# Reading a minibinder interface on a TfoX domain

The target is a TfoX N-terminal domain-containing protein from Micrococcaceae, possibly one domain of it: MDLDGGPAVGHDAAMEKRESSAAAVAAFEDLGTDLLDAGVVTGQMFGARSLLLDKKAIACLNGDTVAFKLGRDNPGHERALALPGAVLFDPSGMGRPFKDWVEVPLAAAGEWPALADAALANARQ

The starting design is an 89-residue minibinder: SRVIRKAEDLLENFDNYSEEERERRRDKLLGEMLEILPKDLASEFFQSLYDQGATDVKKSLRDMLKLFKIYMKKYEKYRKKHGGKGPNQ

Predicted complex (target, then binder):
């Protein structure tokens, strides 16, 4: 077997971005505005709108979900994963999710402000 | 490998592309790299890219290529330890 892949047959799904609704974008931008005084700025990670602390992403918007970097050992991680529709963040789509990150859908966006605070606290520790 | 040569060619010709095309080509290369590595290593590789932080597209591409080469060495070591059969992707 050859380590070099042939042309044309790849998993573009690992890099596929789902378009975000206006509501998701607005709610995500509100998170960024609320955290400006904490040093969080908006930016991008592989084209996805992100909240950054010291250039490192603490949250990313994809489609109508936000992935929060909560830290797998923090109590907020377990609580977030229990929310309706929440799953571990798997941007590659390969069934090997980022264990520190929890995706939370727009339907639970009422939780997003508290989750952004938790992600910020995780980044600072 | 072909994906490494593609990444090097993109770096050599970087100024010939719009910013949108640079991003598209970098993202396509990432997908190809994730496909070559076994799933556990691919996930570690991708997560390490997130941990490196936000940067401009050219630096992002250079860092991605450097990291990919490290993970390819890990994969070769794994293949030797486990009988040399791995995905050719």
């Amino acid at each position: 077997m050859d380590l070099d892949g042939g042309p044309a047959v790849g998993h573009d799904a690992a890099m596929e971005k789902r378009e975000s609704s206006a509501a998701a974008v607005a709610a995500f931008e509100d998170l960024g505005t609320d955290l400006l005084d904490a040093g969080v700025v908006t930016g991008q990670m592989f084209g996805a709108r992100s909240l950054l602390l010291d250039k490192k992403a603490i949250a990313c918007l994809n489609g109508d979900t936000v992935a929060f970097k909560l830290g797998r050992d923090n109590p907020g991680h377990e609580r977030a994963l229990a929310l309706p529709g929440a799953v571990l963040f798997d941007p590659s789509g390969m069934g090997r999710p980022f264990k520190d990150w929890v995706e939370v859908p727009l339907a639970a966006a009422g939780e997003w402000p508290a989750l952004a605070d938790a992600a910020l606290a995780n980044a600072r520790q | 490998s072909r994906v490494i040569r593609k990444a090097e060619d993109l770096l050599e010709n970087f100024d010939n592309y719009s910013e949108e095309e640079r991003e598209r080509r970098r993202d396509k290369l990432l997908g190809e790299m994730l496909e070559i590595l076994p799933k556990d290593l691919a996930s570690e590789f991708f997560q390490s890219l997130y941990d490196q932080g936000a940067t401009d597209v050219k630096k992002s591409l250079r860092d991605m290529l450097k990291l990919f080469k490290i993970y390819m060495k890990k994969y070769e070591k794994y293949r030797k330890k486990h009988g040399g059969k791995g995905p050719n992707q």

The site combines nonpolar target residues, including M45, F46, F89, F98 and W101, with charged ones such as K17, K69, R72 and R96. The binder meets it mainly through helices 2 and 3. All structures and binding effects here are predicted by computation, and none is measured. Each round mutates the template, the best design so far.

## Along helices 2 and 3

What happens with E35N in helix 2 and G53W in the loop after helix 3? Predicted binding is reduced. Binder position 35 loses target H11, while the tryptophan lies against target M45 and F46. Added nonpolar contact is evidently no guarantee of improvement.

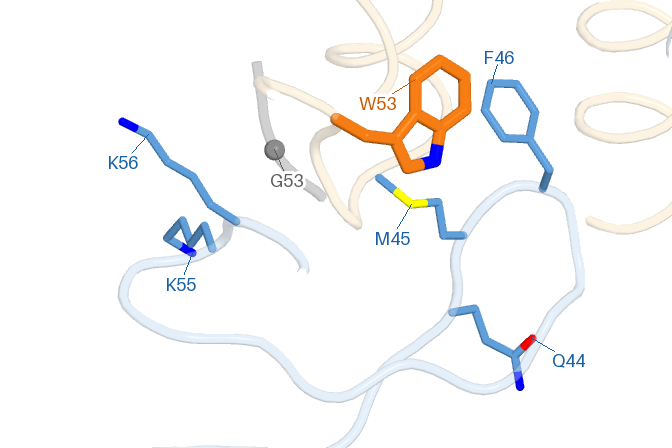
G53W near target M45, F46 and K55, with the old side chain gray, the new one orange and target residues blue. Only one of the repeated predictions is pictured each time, with dashes for its possible hydrogen bonds; the discussion ignores those that don't recur across predictions.

How about E35Y with L49I? This pair underperforms in silico. Target H11 is lost again. Binder I49 still meets target F46, but the binder's own F46 trades that ring for target M15. Either mutation could be responsible.

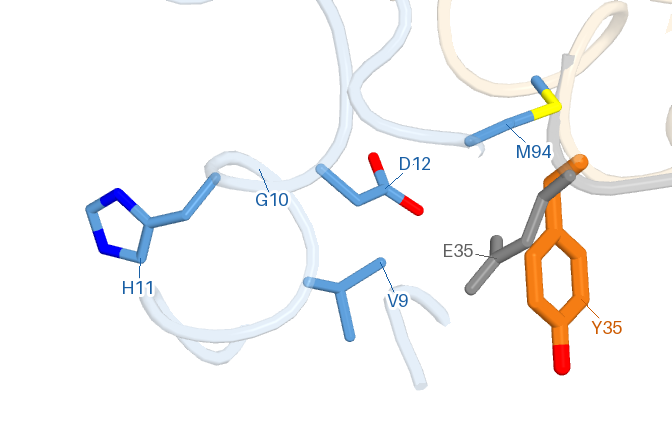
E35Y with target H11, D12 and M94.

What do S43N and Q52Y do in helix 3? They are expected to reduce affinity. Binder N43 keeps serine's hydrogen bond to the backbone of target R96, and Y52 only grazes target K55. The contacts do not explain the decline.

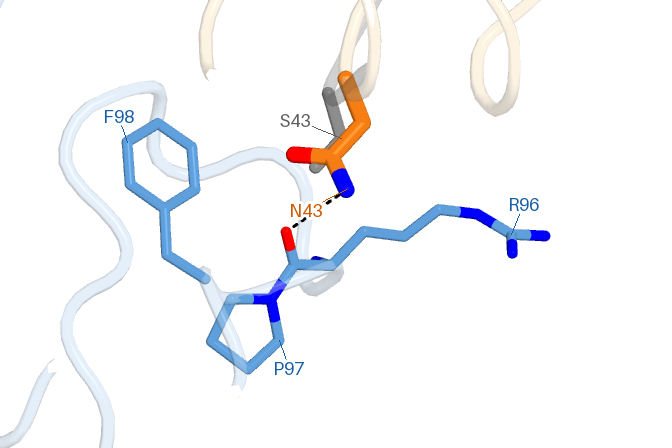
S43N beside target R96, P97 and F98.

Does anything change with E35M and Q89N? The pair is predicted to be neutral, so the template stays. Binder M35 brushes target H11 and M94, and position 89 has no lasting contact before or after. Close contact with target H11 therefore seems dispensable.

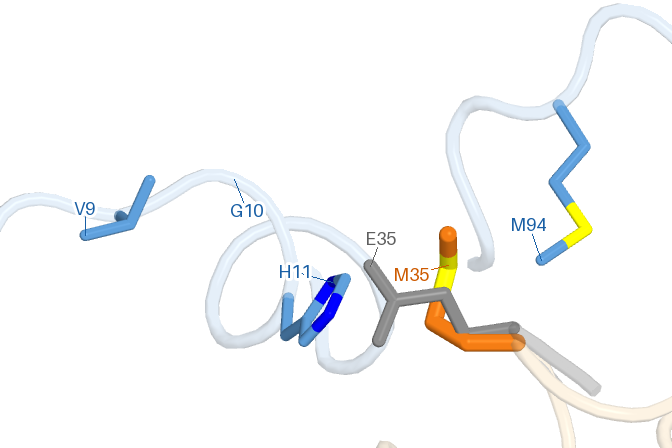
E35M with target H11 and M94.

## Around target F98

What follows from Q47V with Y50E? Predicted binding is greatly reduced. In the template, binder Q47 rests on target F98, and Y50 nestles among target M45, C60, F89, F98 and W101. The variant cannot be placed reliably. Putting a charge in that nonpolar pocket is a plausible cause, though valine may contribute.

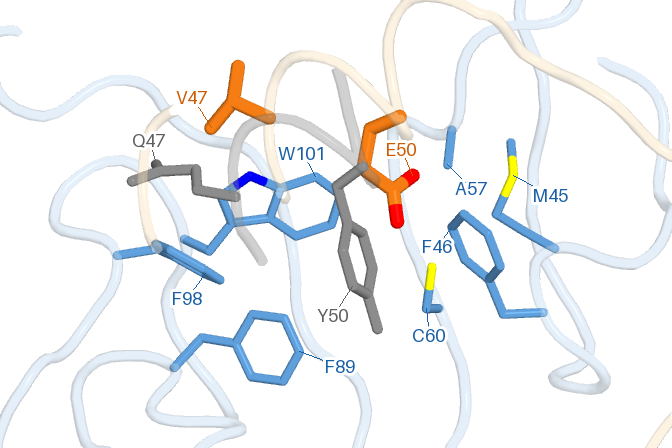
Y50E and Q47V with target M45, F89, F98 and W101.

How does Q47E fare alongside D27N in helix 2? The variant is expected to be a weaker binder. Binder position 27 loses target M15 and its salt bridge to target K17, and the pose shifts. E47 simply leans on target F98, as glutamine does.

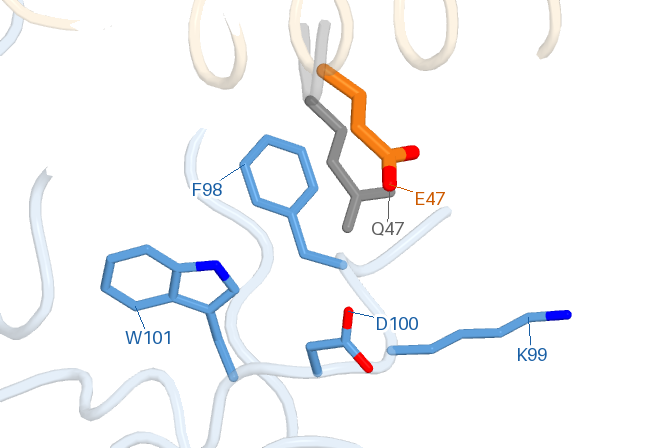
Q47E beside target F98, K99, D100 and W101.

And if Q47E comes with F46H? This design outperforms the template in silico and replaces it. Binder H46 keeps target P91, S92 and F98 but leaves target F46. In a shifted pose, binder E47 forms a salt bridge with target R72 and hydrogen bonds to the backbone of target K99 and D100. These gains may outweigh the nearby negative charge of D100 and binder D40's lost bridge to target R96. The same glutamate behaves differently beside a different mutation, so the credit belongs to the pair.

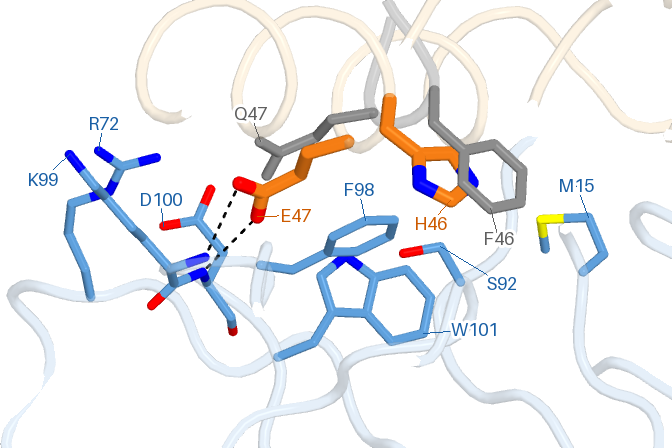
F46H and Q47E with target R72, S92, F98 and D100.

What comes of E35I with H46Q? The pair is predicted to be strongly deleterious. Binder I35 keeps target H11 but loses M94. Q46 holds only target F98, and binder E47 loses its bridge to target R72. A ring at position 46 may both fill the space and help position its neighbor.

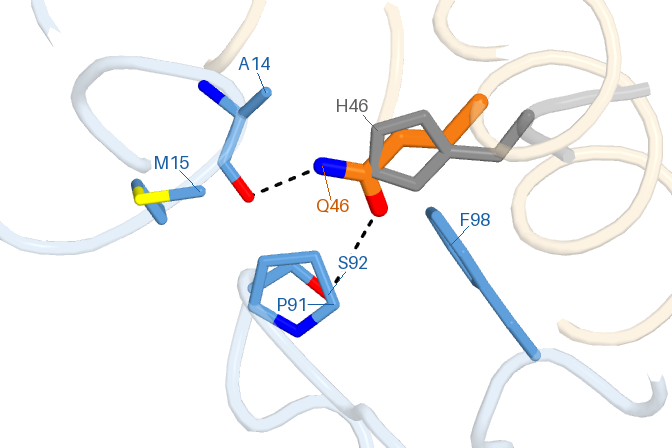
H46Q with target P91, S92 and F98.

## Toward target M15 and R96

Where do D27N and K39P lead? Predicted binding is reduced. Proline in helix 3 makes closer contact with target R96 than lysine does, but binder N27 gives up target M15. Both rounds with D27N decline, which casts suspicion on it without isolating it.

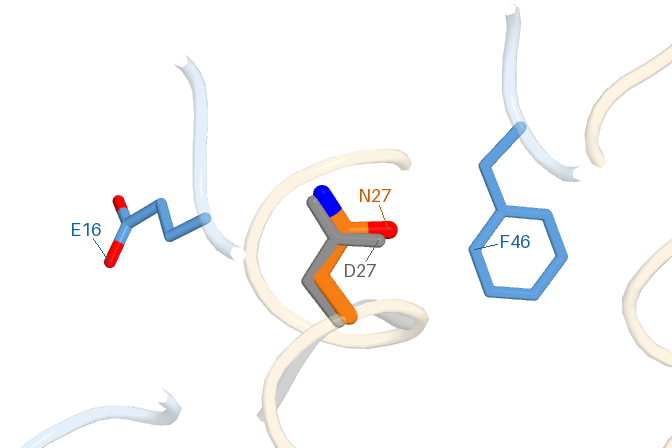
D27N with target E16 and F46, the old binder laid onto the new pose.

What about A42G in helix 3 with S60T in helix 4? Together they are expected to enhance affinity, and both join the template. Binder T60 reaches target F46, where serine has no steady contact. G42 largely withdraws from target R96, while binder L34 settles against that arginine and S43 regains a hydrogen bond to its backbone. Removing one methyl group may make room, while adding another supplies nonpolar contact.

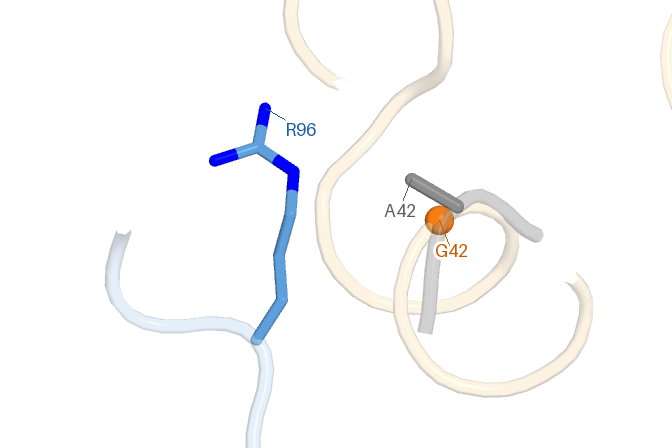
A42G beside target R96.

How does helix 2 respond to L30V and L34E? The variant is expected to be a much weaker binder. The shorter V30 keeps target F46 but loses M15, as does binder D27. E34 retains leucine's contacts, yet binder S43 loses its hydrogen bonds to the target backbone. The leucines may support a fit that extends beyond their own contacts.

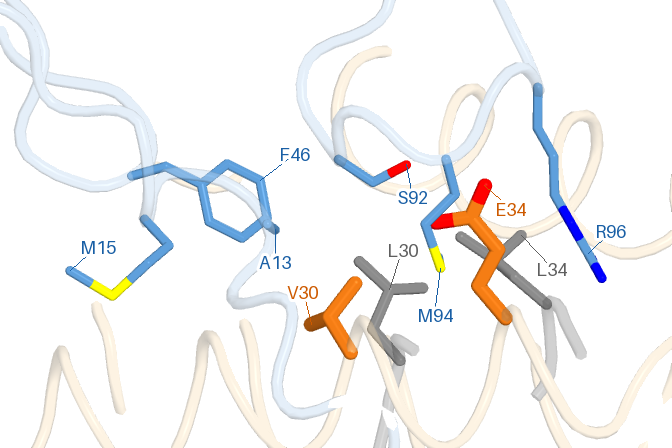
L34E and L30V with target M15, F46, M94 and R96.

What is the effect of G31Y with S43D? Predicted binding is sharply reduced. Binder Y31 meets target M94 more fully than glycine, and D43 exchanges backbone hydrogen bonds for a salt bridge to target R96. Meanwhile, binder L34 loses target M94 and R96. The new charge pair apparently cannot repay the looser hold on this loop.

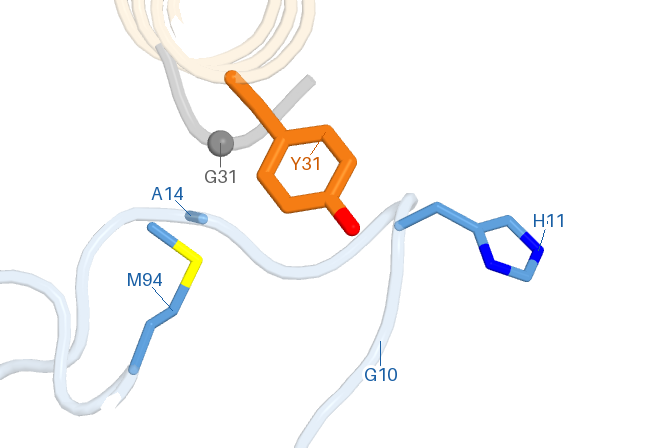
G31Y with target H11, A14 and M94.

## Across the binding face

What if E35Y accompanies E47W? The design underperforms by a wide margin in silico. Binder Y35 only skims target M94. W47 keeps target F98 but forfeits the bridge to R72 and the backbone hydrogen bonds, suggesting that bulk cannot substitute for those polar links.

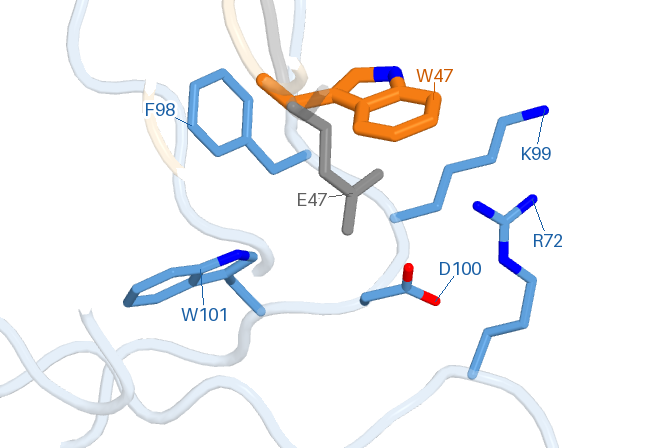
E47W with target R72, F98, D100 and W101.

How do two aspartates, L34D and S43D, fare? They are expected to reduce affinity greatly. Both form salt bridges with target R96, replacing the earlier packing and hydrogen bonds. The pose shifts, and binder R26 and D27 lose target F46 and M15, respectively. Complementary charge again seems insufficient here.

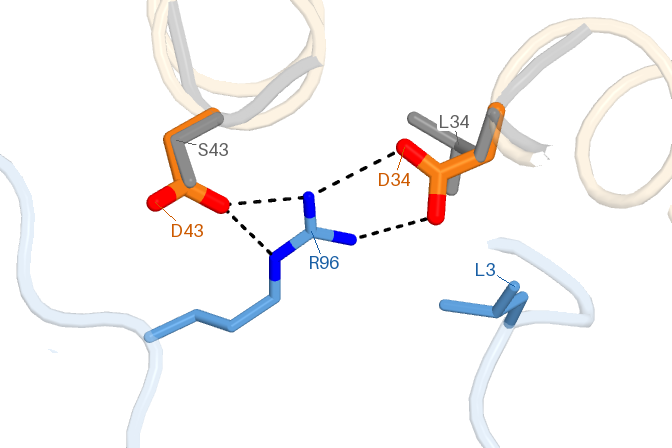
L34D and S43D with target L3 and R96, the old binder laid onto the new pose.

What results from D27L with L49Y? The combination is predicted to be highly deleterious. No trustworthy pose emerges, so its contacts are unknown. Leucine cannot reproduce binder D27's bridge to target K17, and tyrosine might crowd target F46, but both explanations are inferences.

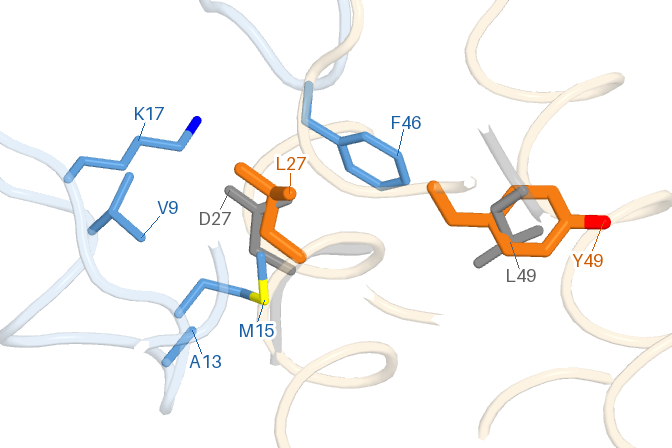
D27L and L49Y with target M15, K17 and F46, the variant laid onto the template's pose.

What do L34I and H46Y bring? Predicted binding is essentially unchanged, and the template is kept. Binder I34 preserves leucine's contacts and adds target S92. Y46 preserves histidine's, adds target F46 and hydrogen bonds to the backbone of target A14. Losses elsewhere, including binder E47's contact with target W101, may offset these gains.

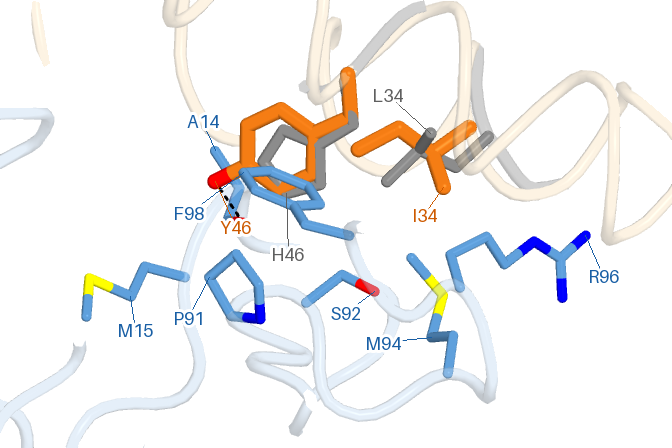
H46Y and L34I with target A14, S92, R96 and F98.

What happens with E47M and D51Q? This is expected to be a far weaker binder. The mutations remove the charges that pair with target R72 and K69, and the complex cannot be modelled with confidence. Losing those bridges is a likely cause, although their shares cannot be separated.

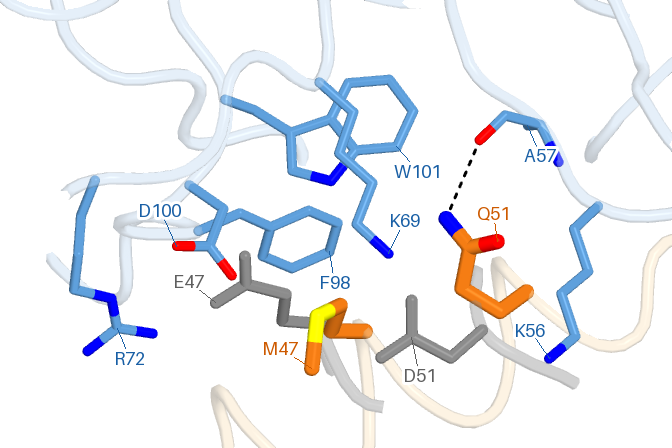
E47M and D51Q with target K69, R72, F98 and D100.

## The whole interface

The best design carries A42G, F46H, Q47E and S60T, and far outperforms the start in silico, with a confidently predicted interface: SRVIRKAEDLLENFDNYSEEERERRRDKLLGEMLEILPKDLGSEFHESLYDQGATDVKKTLRDMLKLFKIYMKKYEKYRKKHGGKGPNQ

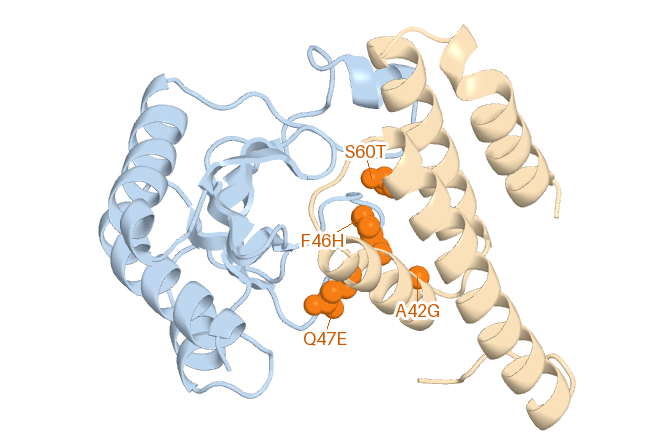
The final complex, with the target pale blue, the binder pale orange and side chains that differ from the start as orange spheres.

What, then, does this target want? In the binder's helix 3, the predictions favor Y50 in the nonpolar pocket, a ring such as histidine or tyrosine at 46, and acids at 47 and 51 facing target R72 and K69. Binder L30, L49 and T60 supply nonpolar contact around target F46, while D27 pairs with target K17.

Along the target's R96 loop, the predictions favor a binder with leucine or isoleucine at 34, glycine at 42 and a hydrogen-bonding serine at 43. They disfavor designs that put acids at 34, 43 or 50, remove them from 27, 47 or 51, shorten L30 or drop the ring at 46. Because every round pairs two mutations, each preference at a single position remains an inference.